Q: The target is a bacterial DUF2493 domain-containing protein.

Target sequence: MRTIIAGSRNFNDYELLCAVIESCPWEITTIVSGKARGADSLGEKYAKDNDIPVDEFPANWNLHGKGAGPIRNQQMAENAEALIVLWDGISTGTKDMISRARKSNLKIMIYIYTTGKLVFN

Starting minibinder: DALEEVLKEFLKAISIVFKSFAKLYEEYEKEGNFSPKEIVEFFKKYAKRIIIIFIIFRNRLKKLEEEEKKQ

This is the structural model for those sequences.
Amino acid sequence: MRTIIAGSRNFNDYELLCAVIESCPWEITTIVSGKARGADSLGEKYAKDNDIPVDEFPANWNLHGKGAGPIRNQQMAENAEALIVLWDGISTGTKDMISRARKSNLKIMIYIYTTGKLVFN
Amino acid sequence: DALEEVLKEFLKAISIVFKSFAKLYEEYEKEGNFSPKEIVEFFKKYAKRIIIIFIIFRNRLKKLEEEEKKQ
């Protein structure tokens, strides 16, 4: 499945990210990245370390301003089948990504790393 | 069969970690340049991944047990 790896911009635990991805119940054929700091960047590192193709969807802040994040998240939701999220439970950009993935009927795995809670939707 | 599915997913996750371990071992043999410090860091990283995976699947099994009690 084409899988978005997203999460909080301050997320920096690569080994935790690897363990969460490796625990996901579906086969990952392509990693979809929003090119943000944190979880997005570590997801790209995971893809490189495991020879998984990456499709990139950078936000165009120059063109869209503050709306660039949500536009990029919508593009990813339209071009993916699943979402894995490393979330602090507070980040609104991550919440927006989850909301769009639900509306697009993606398979969703949410790991709230501040509590250790795992949610499937 | 829900228990069987979680077990299959656990075994899959462990298999992925061991494939990653085997790949790193091949690099070690090929390059021949891992210091004792690098070997210790390697072990810590893989131990951490394994511990997290066990915690994830332990928690999933606890959820299945709780769901059975509601029946």

A: All the structures and outcomes here are model predictions, untested by experiment.

Q: Judge the R49K, I53M and F57T variant: does binding to the target drop?

A: Yes, predicted binding drops sharply, so the starting design stays. The binder's Arg49 originally forms salt bridges with target Glu15 and Glu22, while Ile53 and Phe57 rest on target Ala19 and Ser23. The variant cannot be placed reliably on the target, and no single mutation can be blamed.

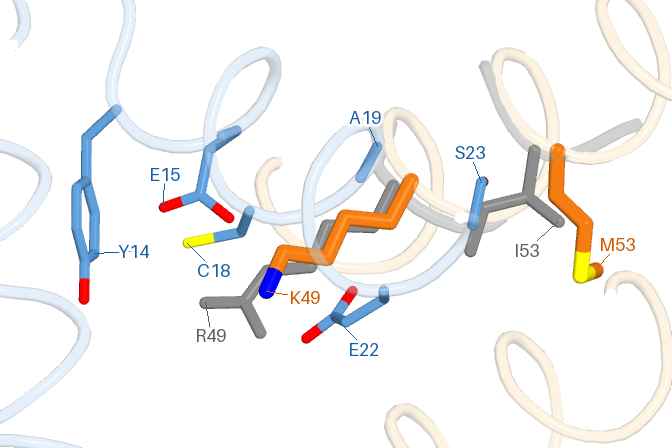
R49K and I53M overlaid on the earlier pose near target Glu15, Ala19 and Glu22, with old side chains gray, new ones orange and target residues blue. In every panel, a dashed line is a polar contact in that particular model; some don't hold up in repeat predictions, and the text doesn't count them.

Q: After I16V, K45I and I56K, does the binder bind more or less avidly?

A: Far less avidly, the model suggests, and it docks differently. Binder position 56 leaves target Val20, Ser23 and Tyr111 for a salt bridge with Glu22, while position 16 moves from Glu22 to Ala19 and Val20, and position 45 from Glu15 to Pro25. Lysine may be unwelcome on the largely nonpolar patch that isoleucine covers.

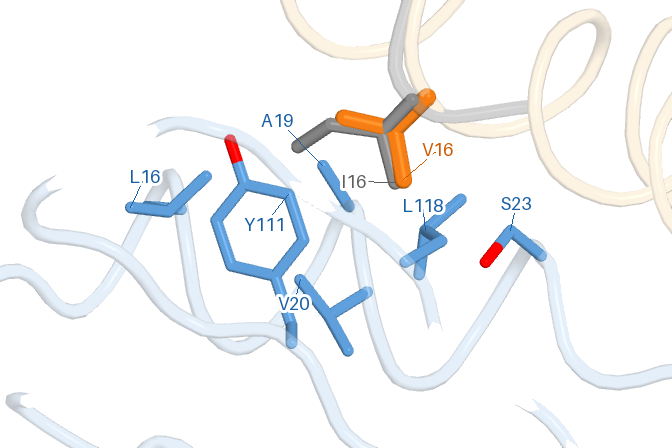
I16V, with the old binder laid onto the new pose, near target Ala19 and Val20.

Q: Do E9F, I16L and R49I leave the target bound more firmly than the best design so far does?

A: No, much less firmly, by prediction. These mutations alter the binder's contacts with target Pro25, Glu22 and Glu15 at once, and no dependable pose emerges. Losing the arginine's charge may contribute.

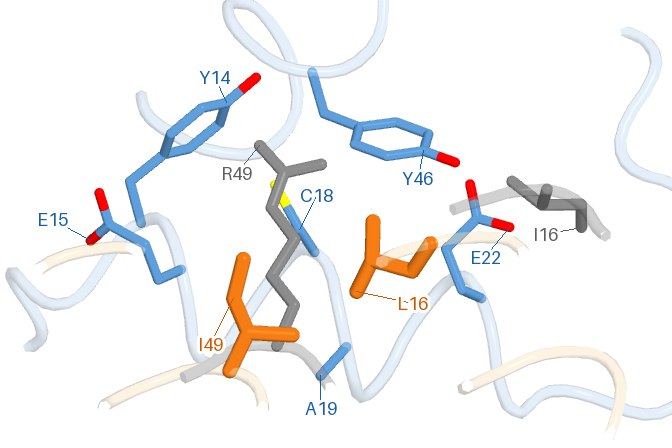
R49I and I16L beside target Glu15, Cys18 and Glu22.

Q: Judge A13P, I16A and F57H: does binding drop?

A: Yes, modelled binding falls steeply, with no clear pose. Binder Ala13 only grazes target Glu22 and Ser23, but proline could distort the first helix. The other mutations shrink side chains that lie against those same target residues.

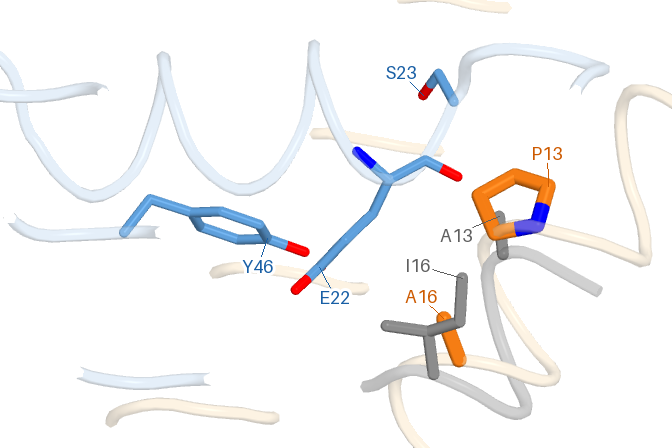
A13P and I16A near target Glu22, Ser23 and Tyr46.

Q: After E9Q, K23M and R60Q, is binding more or less avid?

A: Much less avid in the prediction, and the placement is uncertain. Methionine cannot reproduce the salt bridge from binder Lys23 to target Asp51. The glutamines also replace side chains resting on target Pro25, Leu118 and Phe120, so the cause may be shared.

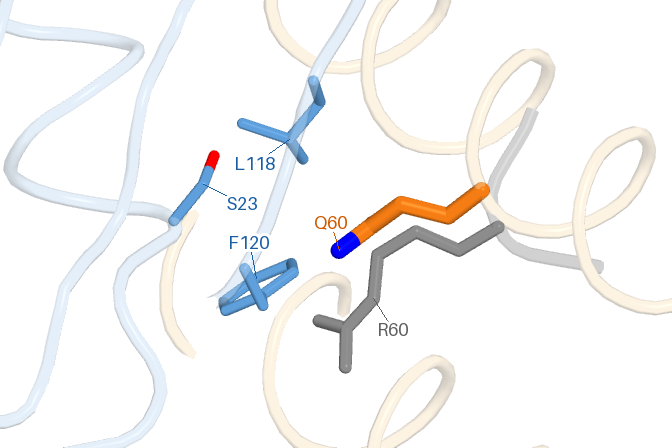
R60Q with target Ser23, Leu118 and Phe120.

Q: I'm curious whether K48H alone holds the target more firmly.

A: No, the computed hold is far weaker, without a trustworthy pose. Binder Lys48 forms a salt bridge with target Asp13 and lies against Glu15. Histidine is shorter and mostly neutral, which probably suits this acidic spot poorly.

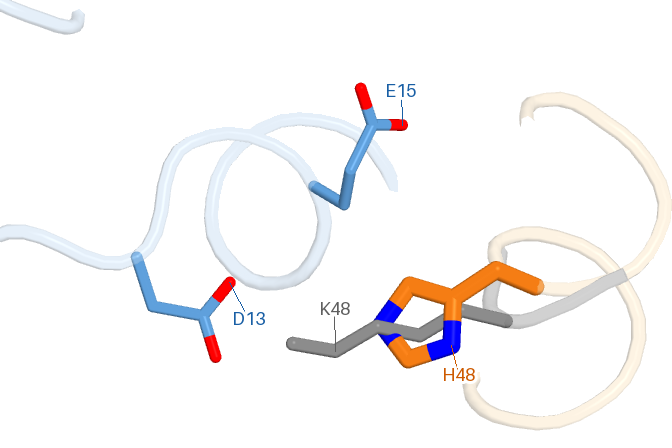
K48H beside target Asp13 and Glu15.

Q: Take K12Q, R49D and I56M: does binding drop?

A: Yes, it is predicted to plunge, leaving the pose unresolved. Aspartate puts a negative charge where binder Arg49 pairs with target Glu15 and Glu22, so repulsion is plausible. The hydrogen bond from binder Lys12 to the target's Trp26 backbone and the packing of binder Ile56 may suffer too.

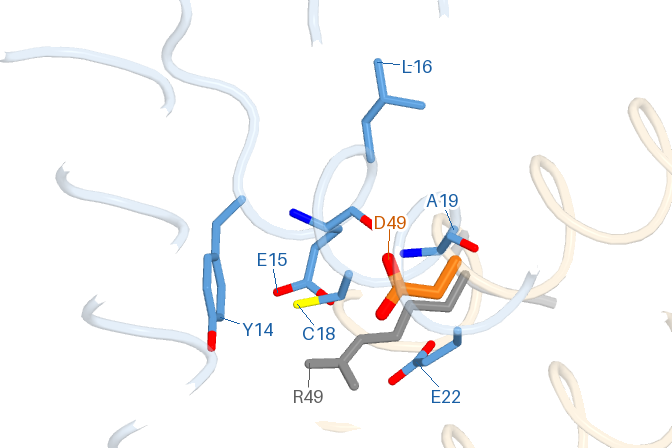
R49D, laid onto the earlier pose, near target Glu15, Cys18 and Glu22.

Q: With E9A, K48A and R60N, does it bind more or less avidly?

A: Far less avidly, according to the model, which finds no reliable placement. Shorter side chains would presumably give up the salt bridge to target Asp13 and some packing against Pro25, Leu118 and Phe120. The starting sequence remains the best design so far.

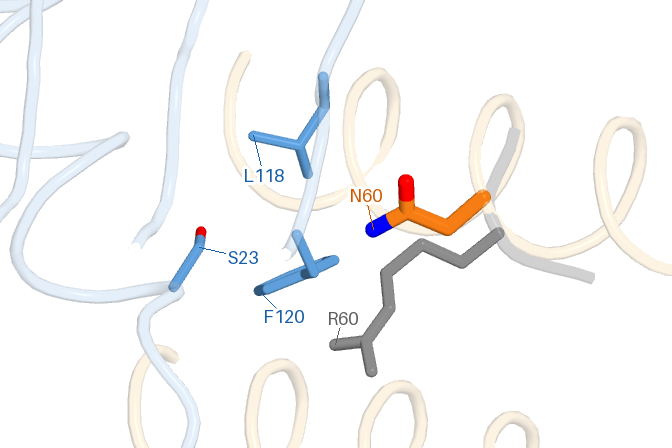
R60N near target Leu118 and Phe120.

Q: Do E29K, I52Y and K63R leave the target bound more firmly?

A: Yes, more firmly in the prediction, and all three carry forward. Binder Tyr52 keeps isoleucine's contacts with target Leu16 and Ala19, reaches Glu15 and hydrogen-bonds to Asp13. A ring with a polar tip seems suited to this boundary between nonpolar and acidic surface. Binder Arg63 and Asn59 gain hydrogen bonds to the target backbone at Leu118 and Gly116, respectively, while position 29 makes no lasting contact before or after. The round isolates none of the three.

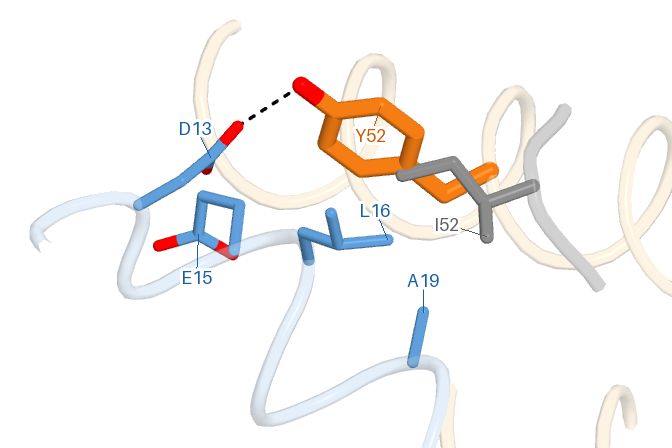
I52Y among target Asp13, Glu15, Leu16 and Ala19.

Q: Judge L3V, I16L and K45H on that background: does binding drop?

A: No, predicted binding climbs, making this the best design so far. Where binder Lys45 simply leans on target Glu15, histidine adds a hydrogen bond to it and touches Tyr14. Binder Leu16 stays against target Glu22, and position 3 remains out of steady contact. Elsewhere, binder Lys12 gains hydrogen bonds to the backbone of target Cys24 and Trp26, although Arg49 loses its bridge to target Glu15 and Asn59 its bond to Gly116. The credit belongs to the set.

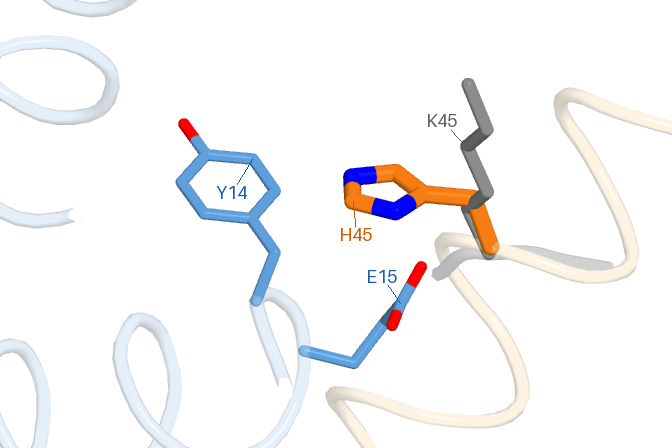
K45H beside target Tyr14 and Glu15.

Q: After S20N, E27K and R49V, is binding more or less avid?

A: Apparently neither; computed binding looks about the same, so these are not kept. Binder Val49 touches target Glu15, Cys18 and Ala19 but lacks arginine's salt bridge to Glu22. Binder Asn20 hydrogen-bonds to target Glu22, Tyr46 and Asn50, where serine only brushes Asn50, so gains and losses may cancel. Position 27 has no stable contact.

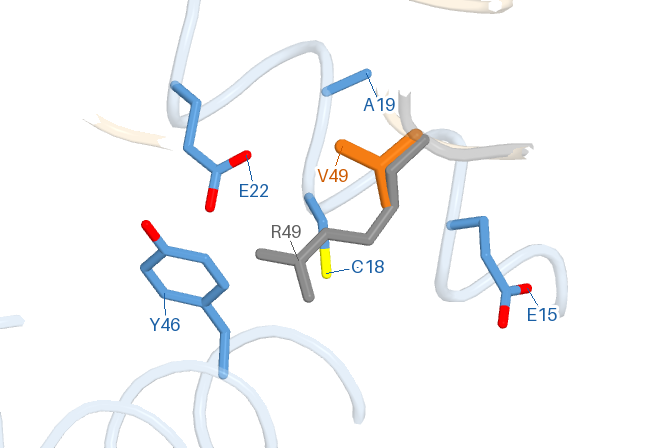
R49V with target Glu15, Cys18, Ala19 and Glu22.

Q: I wonder whether E9M grips the target more firmly than the best design so far.

A: No, far less firmly, the model predicts, and it cannot settle on a pose. Binder Glu9 just rests against target Pro25, a contact that does not explain so large a loss.

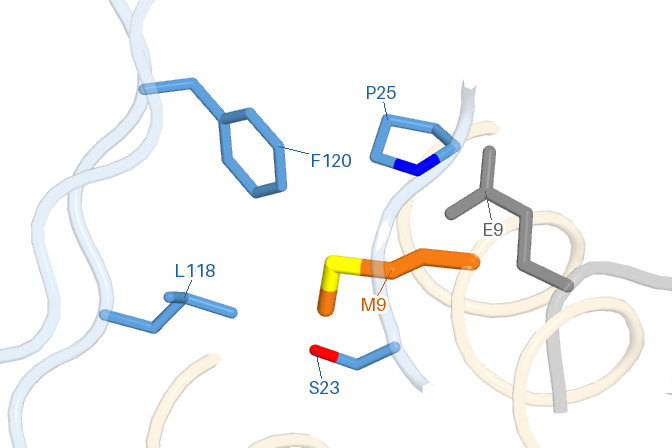
E9M near target Ser23 and Pro25.

Q: Consider E9F, Y52H and F57R: does binding drop?

A: Yes, a large drop is predicted, with no credible pose. Histidine may be too short to reproduce binder Tyr52's hydrogen bond to target Asp13. However, the side chains against target Pro25 and Ser23 change too, and replacing binder Glu9 can be costly by itself.

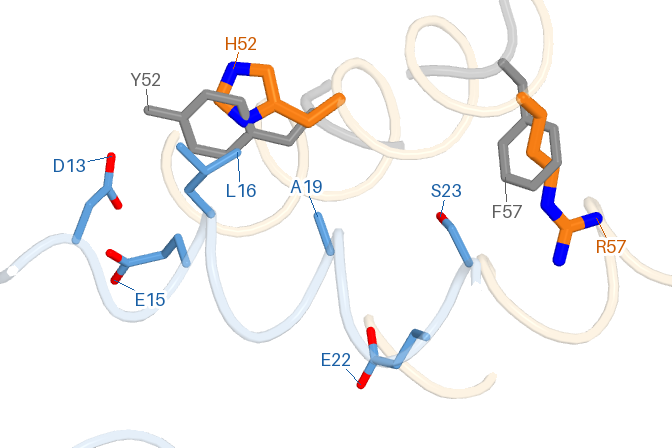
Y52H and F57R near target Asp13, Leu16 and Ser23.

Q: After R49V alone, does the binder bind more or less avidly?

A: Less avidly, it seems from the model. Valine again lies against target Glu15, Cys18 and Ala19 and forfeits the Glu22 salt bridge. This suggests that its earlier companion mutations offset a real cost, most plausibly through binder Asn20.

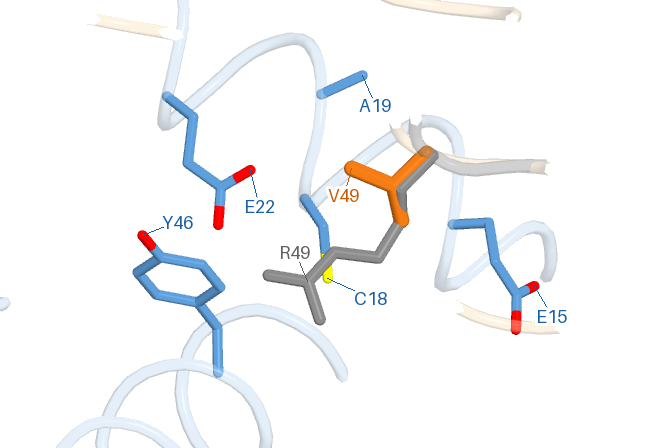
R49V beside target Cys18, Ala19 and Glu22.

Q: Does K23L leave the target more firmly bound?

A: No, it is expected to be much less firmly bound. Binder Lys23 forms a salt bridge with target Asp51 and a hydrogen bond to the Asp49 backbone. Leucine can offer neither and loses steady contact. Binder Lys12 also loses its bond to target Cys24, and binder Lys48 a salt bridge to Glu15.

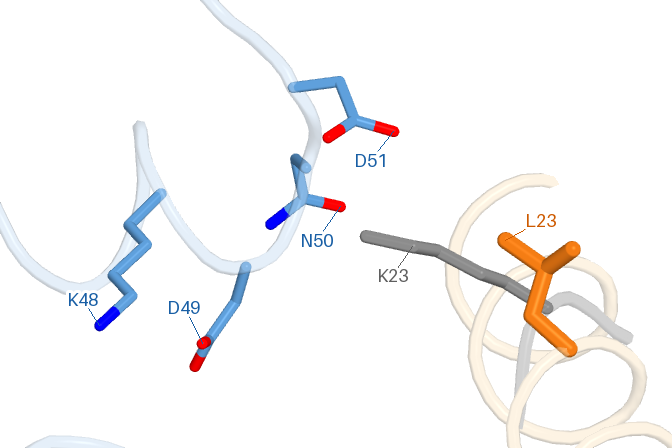
K23L near target Asp49, Asn50 and Asp51.

Q: Judge A13S, R49K and I56V: does binding drop?

A: Yes, computed binding drops heavily, and the pose is undetermined. Though conservative, these mutations alter binder Ala13 and Arg49, both against target Glu22, and trim Ile56 over target Ala19 and Val20. Shape and reach may matter here as well as charge.

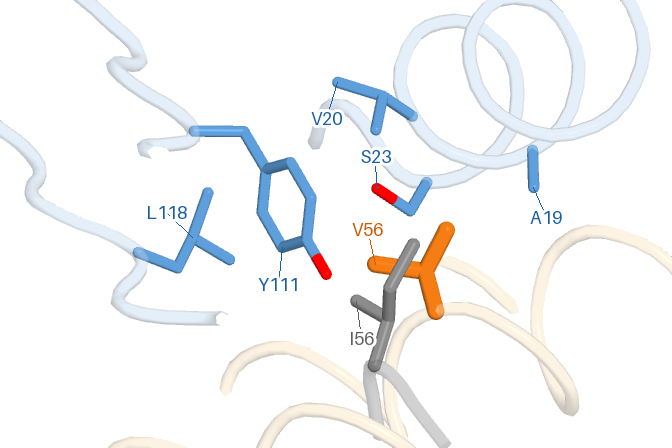
I56V with target Ala19, Val20 and Tyr111.

Q: With V17A, H45G and R60H, is binding more or less avid?

A: Less avid, by prediction. Binder His60 still covers target Leu118 and Phe120, and position 17 still only skims Glu22. Glycine gives up binder His45's packing against target Tyr14 and its hydrogen bond to Glu15, and it tends to loosen helices, making it a likely but unproven cause.

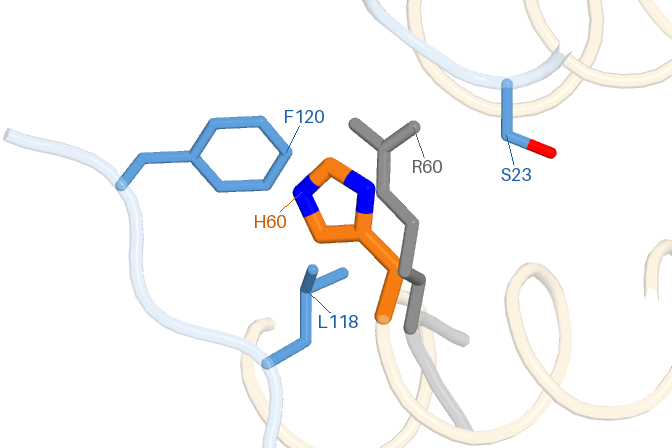
R60H beside target Leu118 and Phe120.

Q: Do E9D, A13P and I53M give a firmer hold?

A: No, the modelled hold is far weaker, with no convincing placement. The original side chains meet target Pro25, Glu22 and Ala19, respectively. A helix-breaking proline and the loss of binder Glu9 are both suspects.

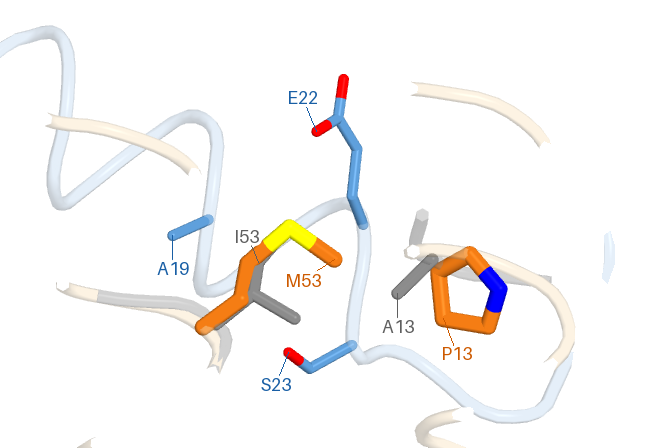
I53M and A13P near target Ala19, Glu22 and Ser23.

Q: Judge the R63D variant: does binding drop?

A: No, predicted binding climbs, and the mutation is kept. In the best design so far, binder Arg63 only grazes target Leu118, and aspartate makes no steady contact at all. Binder Asn59 regains its hydrogen bond to the target's Gly116 backbone, so the benefit may be indirect.

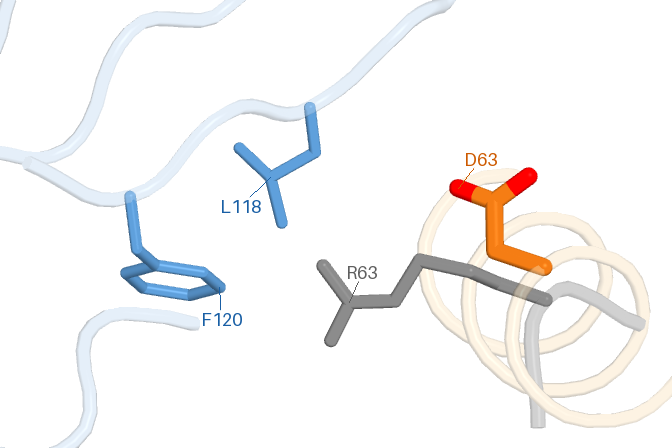
R63D near target Leu118 and Phe120.

Q: Which design is best overall?

A: The one carrying L3V, I16L, E29K, K45H, I52Y and K63D, the last reached by way of arginine. It is predicted to bind far better than the start, with a confidently modelled interface.

Final sequence: DAVEEVLKEFLKAISLVFKSFAKLYEEYKKEGNFSPKEIVEFFKHYAKRIIYIFIIFRNRLKDLEEEEKKQ

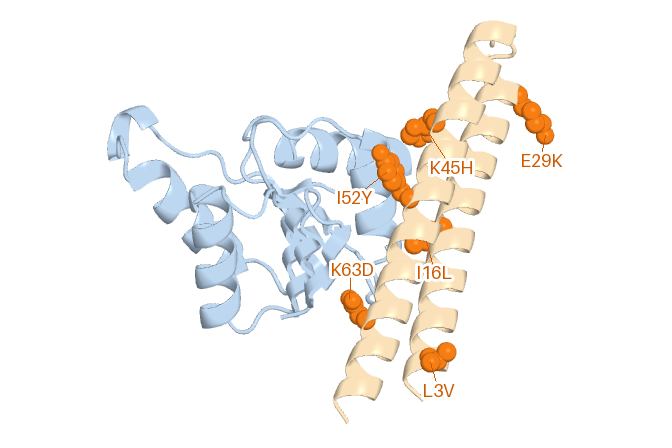
The whole final complex, with the target pale blue, the binder pale orange and side chains that differ from the start as orange spheres.

Q: What does this target want from a binder?

A: The predictions favor a nonpolar center bordered by positive charges and hydrogen bonds. On the binder's second helix, Ile53, Ile56 and Phe57 cover target Ala19, Val20, Ser23 and Tyr111, while the long Arg60 side chain lies on target Leu118 and Phe120 and Asn59 bonds to the target backbone. Rings that can hydrogen-bond, binder His45 and Tyr52, appear to suit the target's Asp13 to Leu16 stretch, though each arrives with other mutations.

Single mutations support keeping binder Lys23, Lys48 and Arg49, opposite target Asp51, Glu15 and Glu22, respectively. They also favor glutamate over methionine at binder position 9, and aspartate over arginine at 63. On the first helix, Lys12 bonds to the target's loop backbone and Leu16 rests on target Glu22.

The predictions argue against neutralizing those salt bridges. More tentatively, since the evidence comes from combined mutations, they disfavor proline at binder position 13, glycine at 45 and lysine at 56.